# Reading an Antibody Interface on a Turtle Cystatin Domain

Our target is a cystatin domain-containing protein from Durocryptodira, a large group of turtles. Cystatins are best known as inhibitors of cysteine proteases.

Target sequence: MSSMGGWSETLDATRKVQVIADEVKPQLEEKDKKPYPVFVAIKYRSQMVAGTNYLIKVSVSNSNDECVHLKVFQSLPHEKKGPSLTSYETGKTKNDPLEPF

The binder is an antibody Fv, with heavy chain HC and light chain LC, each numbered sequentially from its first residue.

Starting design: VH: EVQLQESGPSLVKPSQTLSLTCSVTGDITDDDYWSWIRKFPGNKLEYMGYIFFAEYTDYHPSLKSRISITRDTSKNQYYLQLNSVTTEDTATYYCASQDGDVWGAGTTVTVSS VL: DIVLTQSPATLSVTPGDSVSLSCRASQSVSSNLHWYQQKSHESPRLLIKYASTLMSGIPSRFSGSGSGTDFTLSINSVETEDFGMYFCQQSLLTIKTFGGGTKLEIK

The predicted pose of the binder on its target:
């Protein structure tokens, strides 16, 4: 397929991943037309491209099992651009697999 | 490099609250999760839950009604509180780093009258 | 909930024997399966992460294989320091689960 790297395993979120999620949160809220007052990254996968693609599982509820999956592109550092939300899936649970989309 | 040490009582009476402390020393810049795990008599391990650096927590479903994990970042301490204990809560309690590559020495807690 | 079933429960061997320990998951965990060793009076030690990645400082006689639901920890030529409990653990979900363990003991 591509000469670029494949997707990593599903990993526990880090502070870096939470920062990426927070930076694209306004983009999600605009596209999905709703606020996300609870927005905690819990799992992610990464893919080396010309930059990095991320799949991020974000918990959106304190009291139930509701998640969204984000696909985010972060360009190379020298390009000095923030991450952009490529696509997303709503209606996910903590146990739904984080599959490429 | 990170070191973890559990502390707290070794004996707790049924119906009381078990309170344990995990003290973390060393370089914590790479670790964003802190977990509590317990080992029952008979060598069964149970992952009890975790606290993420932004104070988000999640817990084992069977414990959710009576467990609390909290922290004091000024002291690098993480706390486990387990309410309404029974003799079935007798175990060795561990705290562990995010990837499970560093564990505390463990503290054995007996729940008995 | 993902249940991990380890077999055998006990494995009695002589130093120098080669052994395989099994872990079976109730549903696919892809490669999110890890192996721990716990000796008497010690904390668990991570041996293998992500099914087959040997941790730094772990002897090369340890290896892991498998994906999905069936996983194996292999020890080539068991040494006396290898006796103890071995646990598998899944990390696909945020709330991890452990297998019941295999006790590796001297024959």

The site combines the target's loop from E9 to T14, the neighboring helix residue R15, strand residues such as V40, I42 and K43, and a late loop around K94 and N95. It is a mixed surface: acids at E9 and D12, bases at R15, K43 and K94, and greasy patches between them. In the starting model, HC covers T14, R15 and the strands, while LC reaches E9, L11, K43 and N95.

All structures and binding effects here are computed, and none has been tested in the laboratory. Each variant is compared with the parent, the best design so far.

## 1. LC S31V

The mutation is S to V at position 31 of LC, in CDR-L1. It is predicted to bind much worse, so the parent stays. In the parent, S31 only grazes the target's E9. The variant's model gives no reliable placement, so there are no new contacts to read. One inference is that a greasy valine suits the neighborhood of a charged glutamate less well than a small polar serine.

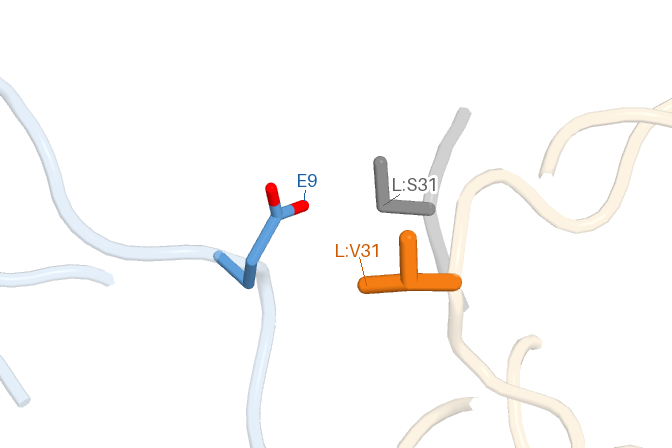
LC S31V near target residue E9, with the old side chain in gray, the new one in orange and the target in blue. Dashes in these pictures mark polar contacts in a single prediction; the text goes by what most predictions agree on, which may be fewer bonds.

## 2. HC F52G and F53Q, LC T94Q

Three mutations arrive together: F to G at position 52 and F to Q at position 53, both in CDR-H2, and T to Q at position 94 in CDR-L3. Computed binding goes down sharply, and the parent is kept. There, F52 rests against A13, T14 and V40, F53 against R15 and Q18, and LC T94 against I42. The variant has no trustworthy pose. Lost hydrophobic surface at F53 may contribute, but the trio cannot be separated.

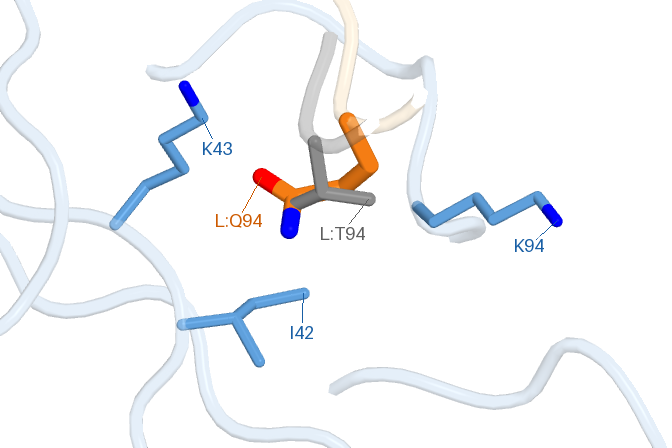
LC T94Q near target residues I42, K43 and K94.

## 3. LC N32D

Here N becomes D at position 32 of LC, in CDR-L1. The mutation is predicted to be deleterious, and the parent stands. N32 lightly touches E9 and T10. Again the new complex is not modeled dependably. The likely problem is charge: aspartate brings a negative group close to the target's own acid, E9.

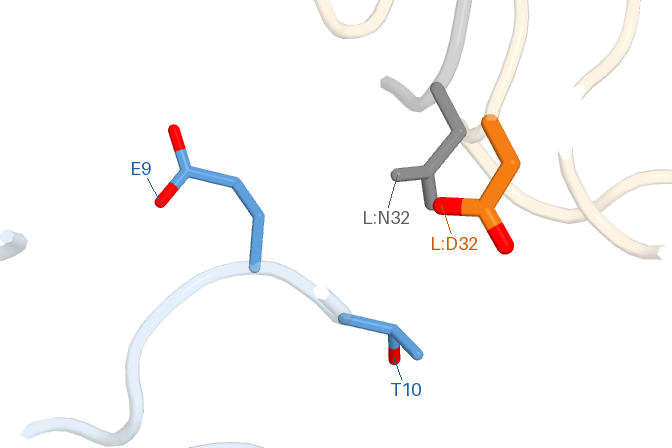
LC N32D near target residues E9 and T10.

## 4. LC N32Y

The same LC position now goes from N to Y. This variant is predicted to bind far more weakly than the parent, which remains in place. The starting contacts are the same light ones to E9 and T10, and the model offers no dependable replacement for them. Charge cannot be the reason this time. Size may be, since tyrosine is much bulkier than asparagine.

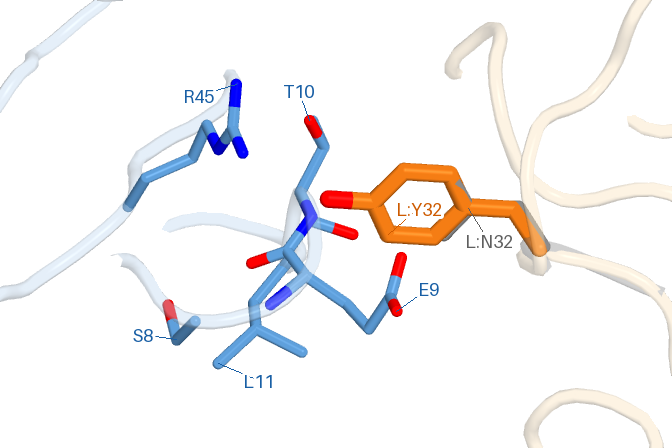
LC N32Y laid onto the earlier design's pose, near target residues S8, E9, T10, L11 and R45.

## 5. HC Q98N and LC N32D

This variant pairs Q to N at HC position 98, in CDR-H3, with N to D at LC position 32. The pair is computed to be strongly unfavorable, so the parent is unchanged. Q98's side chain hydrogen-bonds to the backbone of A13, while N32 brushes E9 and T10. No believable pose shows what replaces them. N32D was already predicted to be harmful alone; what Q98N adds is unclear.

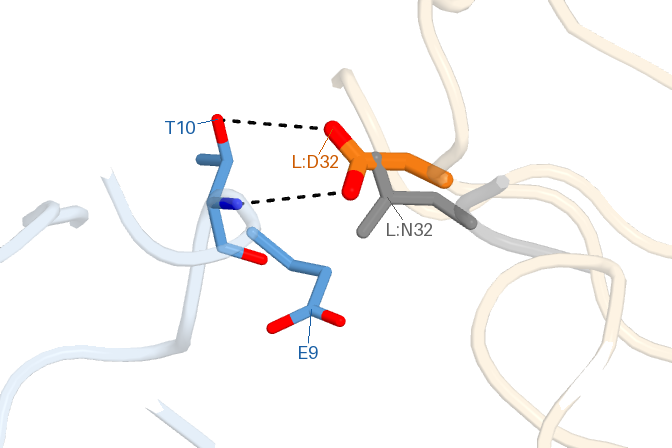
LC N32D near target residues E9 and T10.

## 6. HC Y33Q, LC S30G and K96R

The mutations are Y to Q at HC position 33, in CDR-H1, S to G at LC position 30, in CDR-L1, and K to R at LC position 96, in CDR-L3. Together they are predicted to be beneficial, and this variant becomes the parent.

Y33 lay against D12, and its side chain hydrogen-bonded to the backbone of I42. Q33 instead bonds to the backbone of A13. R96 keeps the salt bridge to D12 and the awkward closeness to K43, while G30 loses only a faint touch on E9. Nearby, HC D30 takes over the salt bridge to R15 from D32, and D31 settles against T14. The new polar bond may help, but credit belongs to the group.

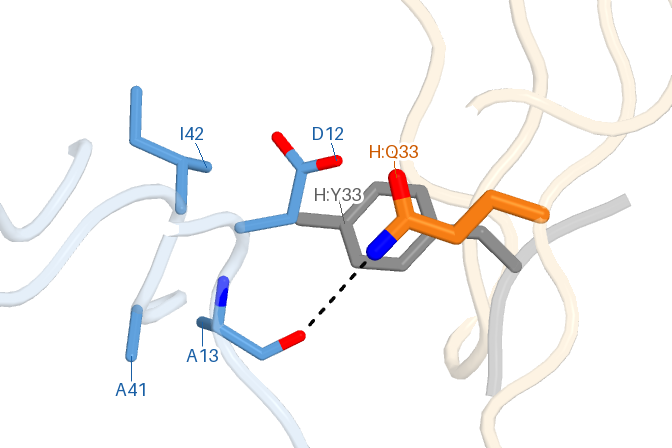
HC Y33Q near target residues D12, A13, A41 and I42.

## 7. HC Q33N

Now Q becomes N at HC position 33. The variant is predicted to bind worse, and the parent is retained. Q33's hydrogen bond to the A13 backbone shrinks to a light touch. The acids nearby shuffle their contacts, with D31 now forming the salt bridge to R15. Asparagine carries the same amide on a shorter side chain, so reach is the probable difficulty.

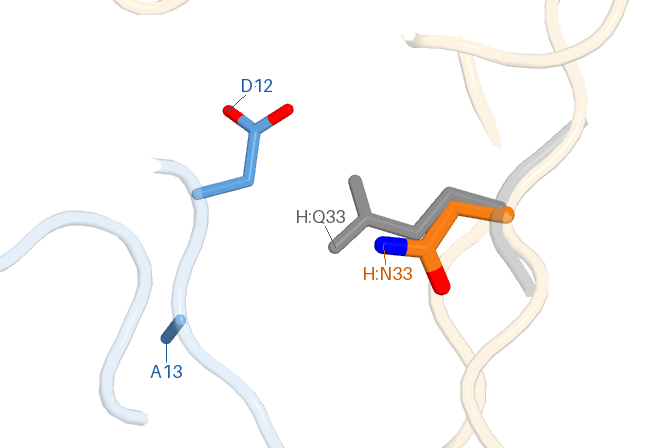
HC Q33N near target residues D12 and A13.

## 8. LC Y50H and T94I

Two LC mutations come together: Y to H at position 50, in CDR-L2, and T to I at position 94, in CDR-L3. The pair is predicted to be roughly neutral, and the parent is not replaced. Y50 packs against E9 and L11; H50 keeps only a slight touch on L11. Meanwhile I94 gains hydrophobic contact with I42 and lies along K43. The LC backbone also picks up hydrogen bonds to E9 and K43, while HC K64 loses its salt bridge to D65. Gains and losses may simply offset.

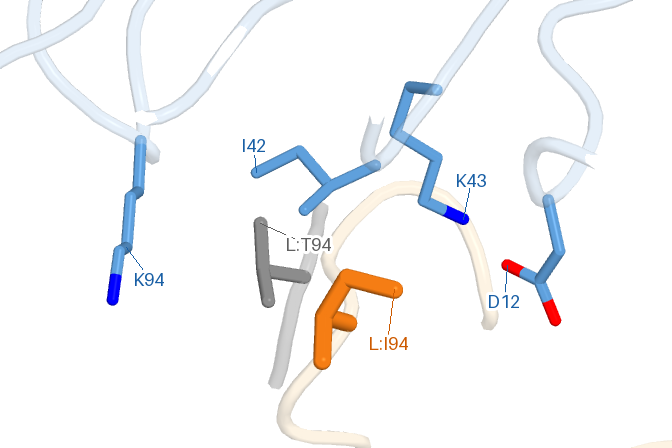
LC T94I near target residues D12, I42, K43 and K94.

## 9. HC Q98N and LC L92I

This variant combines Q to N at HC position 98 with L to I at LC position 92, in CDR-L3. Computed binding goes up, and the variant becomes the new parent. The direct changes are small: N98 grazes D12, as Q98 did in this parent, and I92 adds a light touch on P97 to those on T10 and K43. Elsewhere, LC N32 gains a side-chain hydrogen bond to the backbone of T10. That bond may explain part of the gain, but neither mutation can claim it.

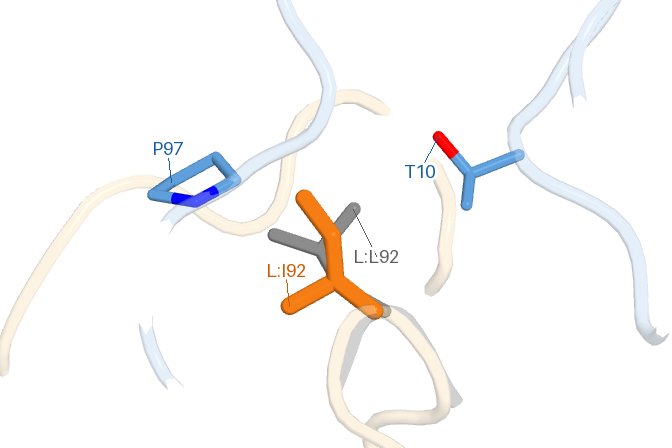
LC L92I near target residues T10 and P97.

## 10. HC F53L, LC N32T and S91R

Three mutations enter: F to L at HC position 53, N to T at LC position 32, and S to R at LC position 91, in CDR-L3. Binding is predicted to stay about level, so the parent holds. L53 still packs on R15 and Q18 but leaves T14. T32 loses the bond to T10, and HC D31 loses its contacts with T14 and the R15 backbone. R91 keeps the hydrogen bond to K43, which comes from the LC backbone. The contacts do not explain why these losses cost so little.

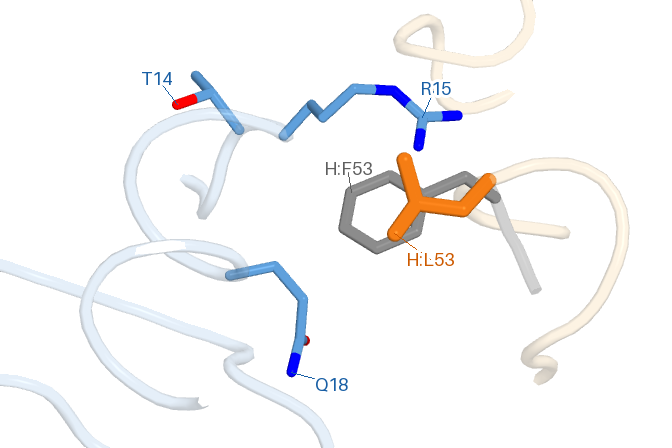
HC F53L near target residues T14, R15 and Q18.

## 11. HC F52N

A single mutation takes F to N at HC position 52. It is computed to be favorable, and the variant becomes the parent. In the previous parent, F52 had only slight contact with A13 and A41, and N52 has no lasting contact at all. Gains appear elsewhere: HC N98 hydrogen-bonds to D12, LC N32 packs on T10, and LC L93 packs on P97. Presumably a phenylalanine touching so little had little to lose, though the contacts do not show how its replacement produces the distant gains.

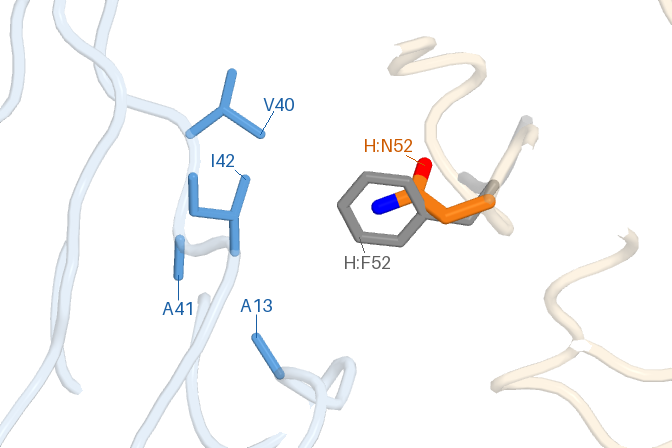
HC F52N near target residues A13, V40, A41 and I42.

## 12. HC D30E

D becomes E at HC position 30, in CDR-H1. The mutation is predicted to be neutral, and the parent remains. The backbone hydrogen bond to R15 survives, and the side chain trades packing for a salt bridge to the same residue. Both acids carry the negative charge that suits an arginine, which probably explains the tie.

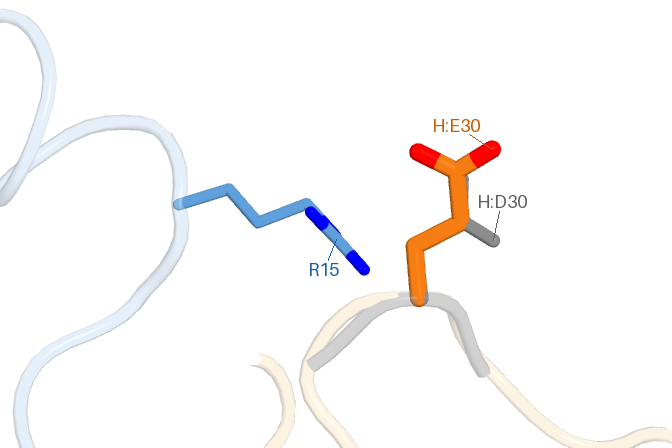
HC D30E near target residue R15.

## 13. HC F53I and LC S91T

The pair is F to I at HC position 53 and S to T at LC position 91. It is predicted to bind far worse, and the parent stays. F53 packs on T14 and R15; I53 finds no stable contact. T91 preserves the backbone bond to K43. HC Q33 loses its bond to A13, N98 its bond to D12, and LC N32 its packing on T10, outweighing a new D30 salt bridge to R15. Losing F53's broad aromatic surface is a plausible cause, but S91T cannot be excluded.

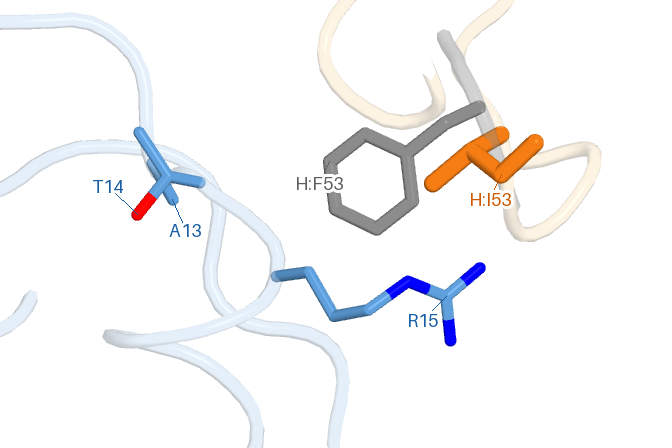
HC F53I near target residues A13, T14 and R15.

## 14. HC D31P and F53G, LC L93T

D to P at HC position 31, in CDR-H1, joins F to G at HC position 53 and L to T at LC position 93, in CDR-L3. Together they are predicted to be deleterious, so the parent is kept. D31 had packed on T14 and hydrogen-bonded to the R15 backbone; P31 and G53 make no lasting contact. T93 keeps N95 but gives up P97. Bonds from HC Y56 to K94, HC K64 to D65 and LC N32 to T10 also vanish. Lost side-chain surface is a reasonable explanation for the group, not for any one member.

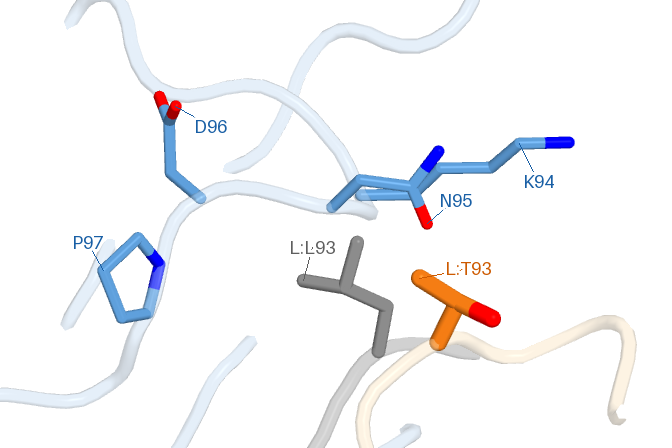
LC L93T near target residues K94, N95, D96 and P97.

## 15. HC Y56F, LC I92L and T94S

This variant carries Y to F at HC position 56, in CDR-H2, with I to L at LC position 92 and T to S at LC position 94. It is predicted to bind more weakly than the parent, which stays. F56 still packs on V40, I42 and S59 but cannot keep the hydrogen bond to K94, because phenylalanine lacks tyrosine's hydroxyl. L92 still meets P97, and S94 packs on K94. LC N32 and L93 lose their packing on T10 and P97. The missing hydroxyl may matter, but it is not isolated here.

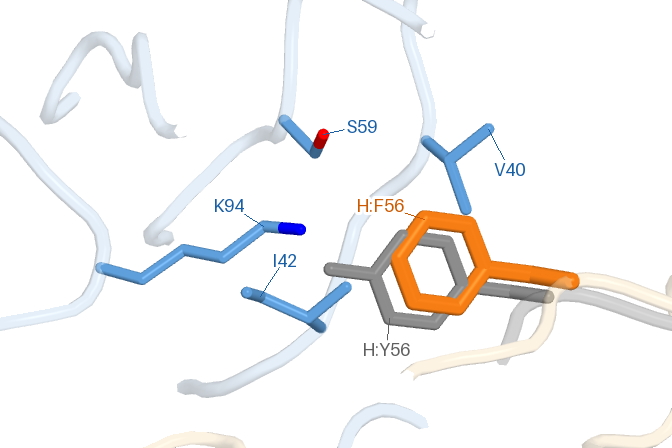
HC Y56F near target residues V40, I42, S59 and K94.

## 16. HC Q33S and Y56F, LC I92L

Q to S at HC position 33 accompanies Y to F at HC position 56 and I to L at LC position 92. Computed binding goes down, leaving the parent in place. S33 loses both the packing on D12 and the bond to the A13 backbone, perhaps because serine is too short. F56 again keeps its greasy contacts without the K94 bond, and the same LC packing on T10 and P97 disappears. The shares remain entangled.

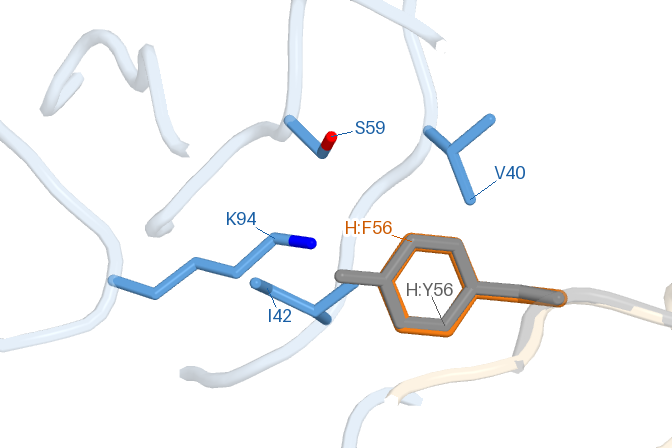
HC Y56F near target residues V40, I42, S59 and K94.

## 17. LC I92F

Finally, I becomes F at LC position 92. This lone mutation is computed to be unfavorable, and the parent survives. F92 still packs on P97, so the direct contact is not what fails. Instead, HC Y56 loses its bond to K94, and LC N32 loses both its bond and its packing at T10. The larger ring may disturb its surroundings.

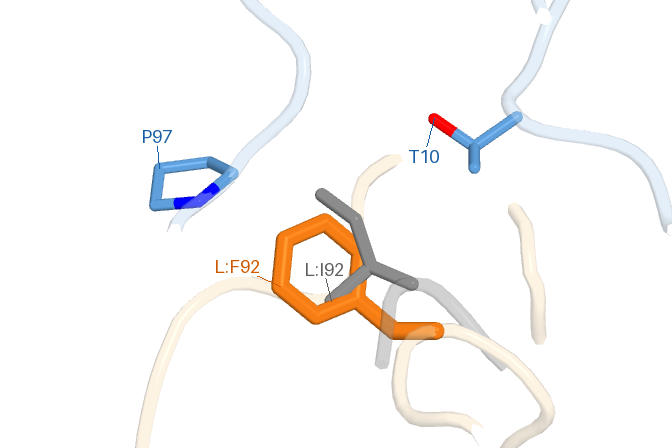
LC I92F near target residues T10 and P97.

## The best design

The best design is the F52N variant, which also carries Y33Q and Q98N in HC and S30G, L92I and K96R in LC. It is predicted to bind far better than the starting design.

Final design: VH: EVQLQESGPSLVKPSQTLSLTCSVTGDITDDDQWSWIRKFPGNKLEYMGYINFAEYTDYHPSLKSRISITRDTSKNQYYLQLNSVTTEDTATYYCASNDGDVWGAGTTVTVSS VL: DIVLTQSPATLSVTPGDSVSLSCRASQSVGSNLHWYQQKSHESPRLLIKYASTLMSGIPSRFSGSGSGTDFTLSINSVETEDFGMYFCQQSILTIRTFGGGTKLEIK

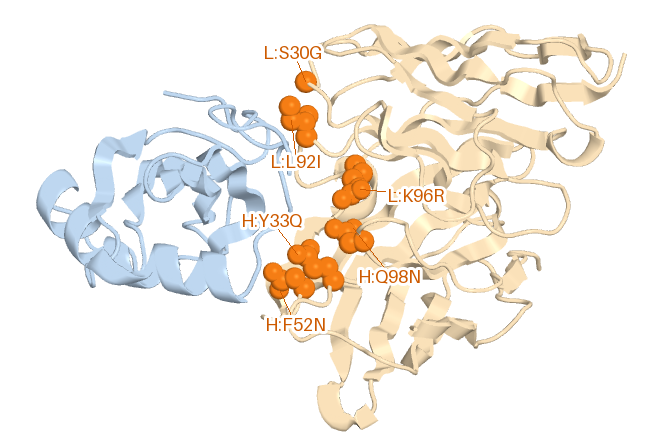
The whole final complex, with the target in pale blue, the binder in pale orange and the side chains that differ from the start as orange spheres.

## What this target wants from a binder

On HC, the predictions favor acids facing R15. D or E serves at position 30, and D31 adds contacts to T14 and the R15 backbone. Position 33 favors glutamine, long enough to bond to the A13 backbone; asparagine alone is predicted to be worse, and serine appears only in a losing group. Position 53 seems to want a broad hydrophobic side chain. Leucine is tolerated in company, while isoleucine, glycine and glutamine all sit in losing combinations. Tyrosine at 56 offers both a greasy face for V40 and I42 and a polar group for K94. Position 52 favors asparagine over phenylalanine. D58 and K64 pair with K94 and D65, but neither was varied.

On LC, position 32 favors asparagine: aspartate and tyrosine each do worse alone, though threonine passes in a neutral group. Position 31 favors serine over valine. At 92, isoleucine arrived in a winning pair, and phenylalanine is predicted to be worse. Position 96 holds a base for D12, despite K43 nearby, and leucine at 93 covers N95 and P97.

What to avoid, then, is added negative charge near E9, extra bulk at LC 32 or 92, and short side chains where HC 33 must reach. Those are the predictions' preferences, awaiting an experiment.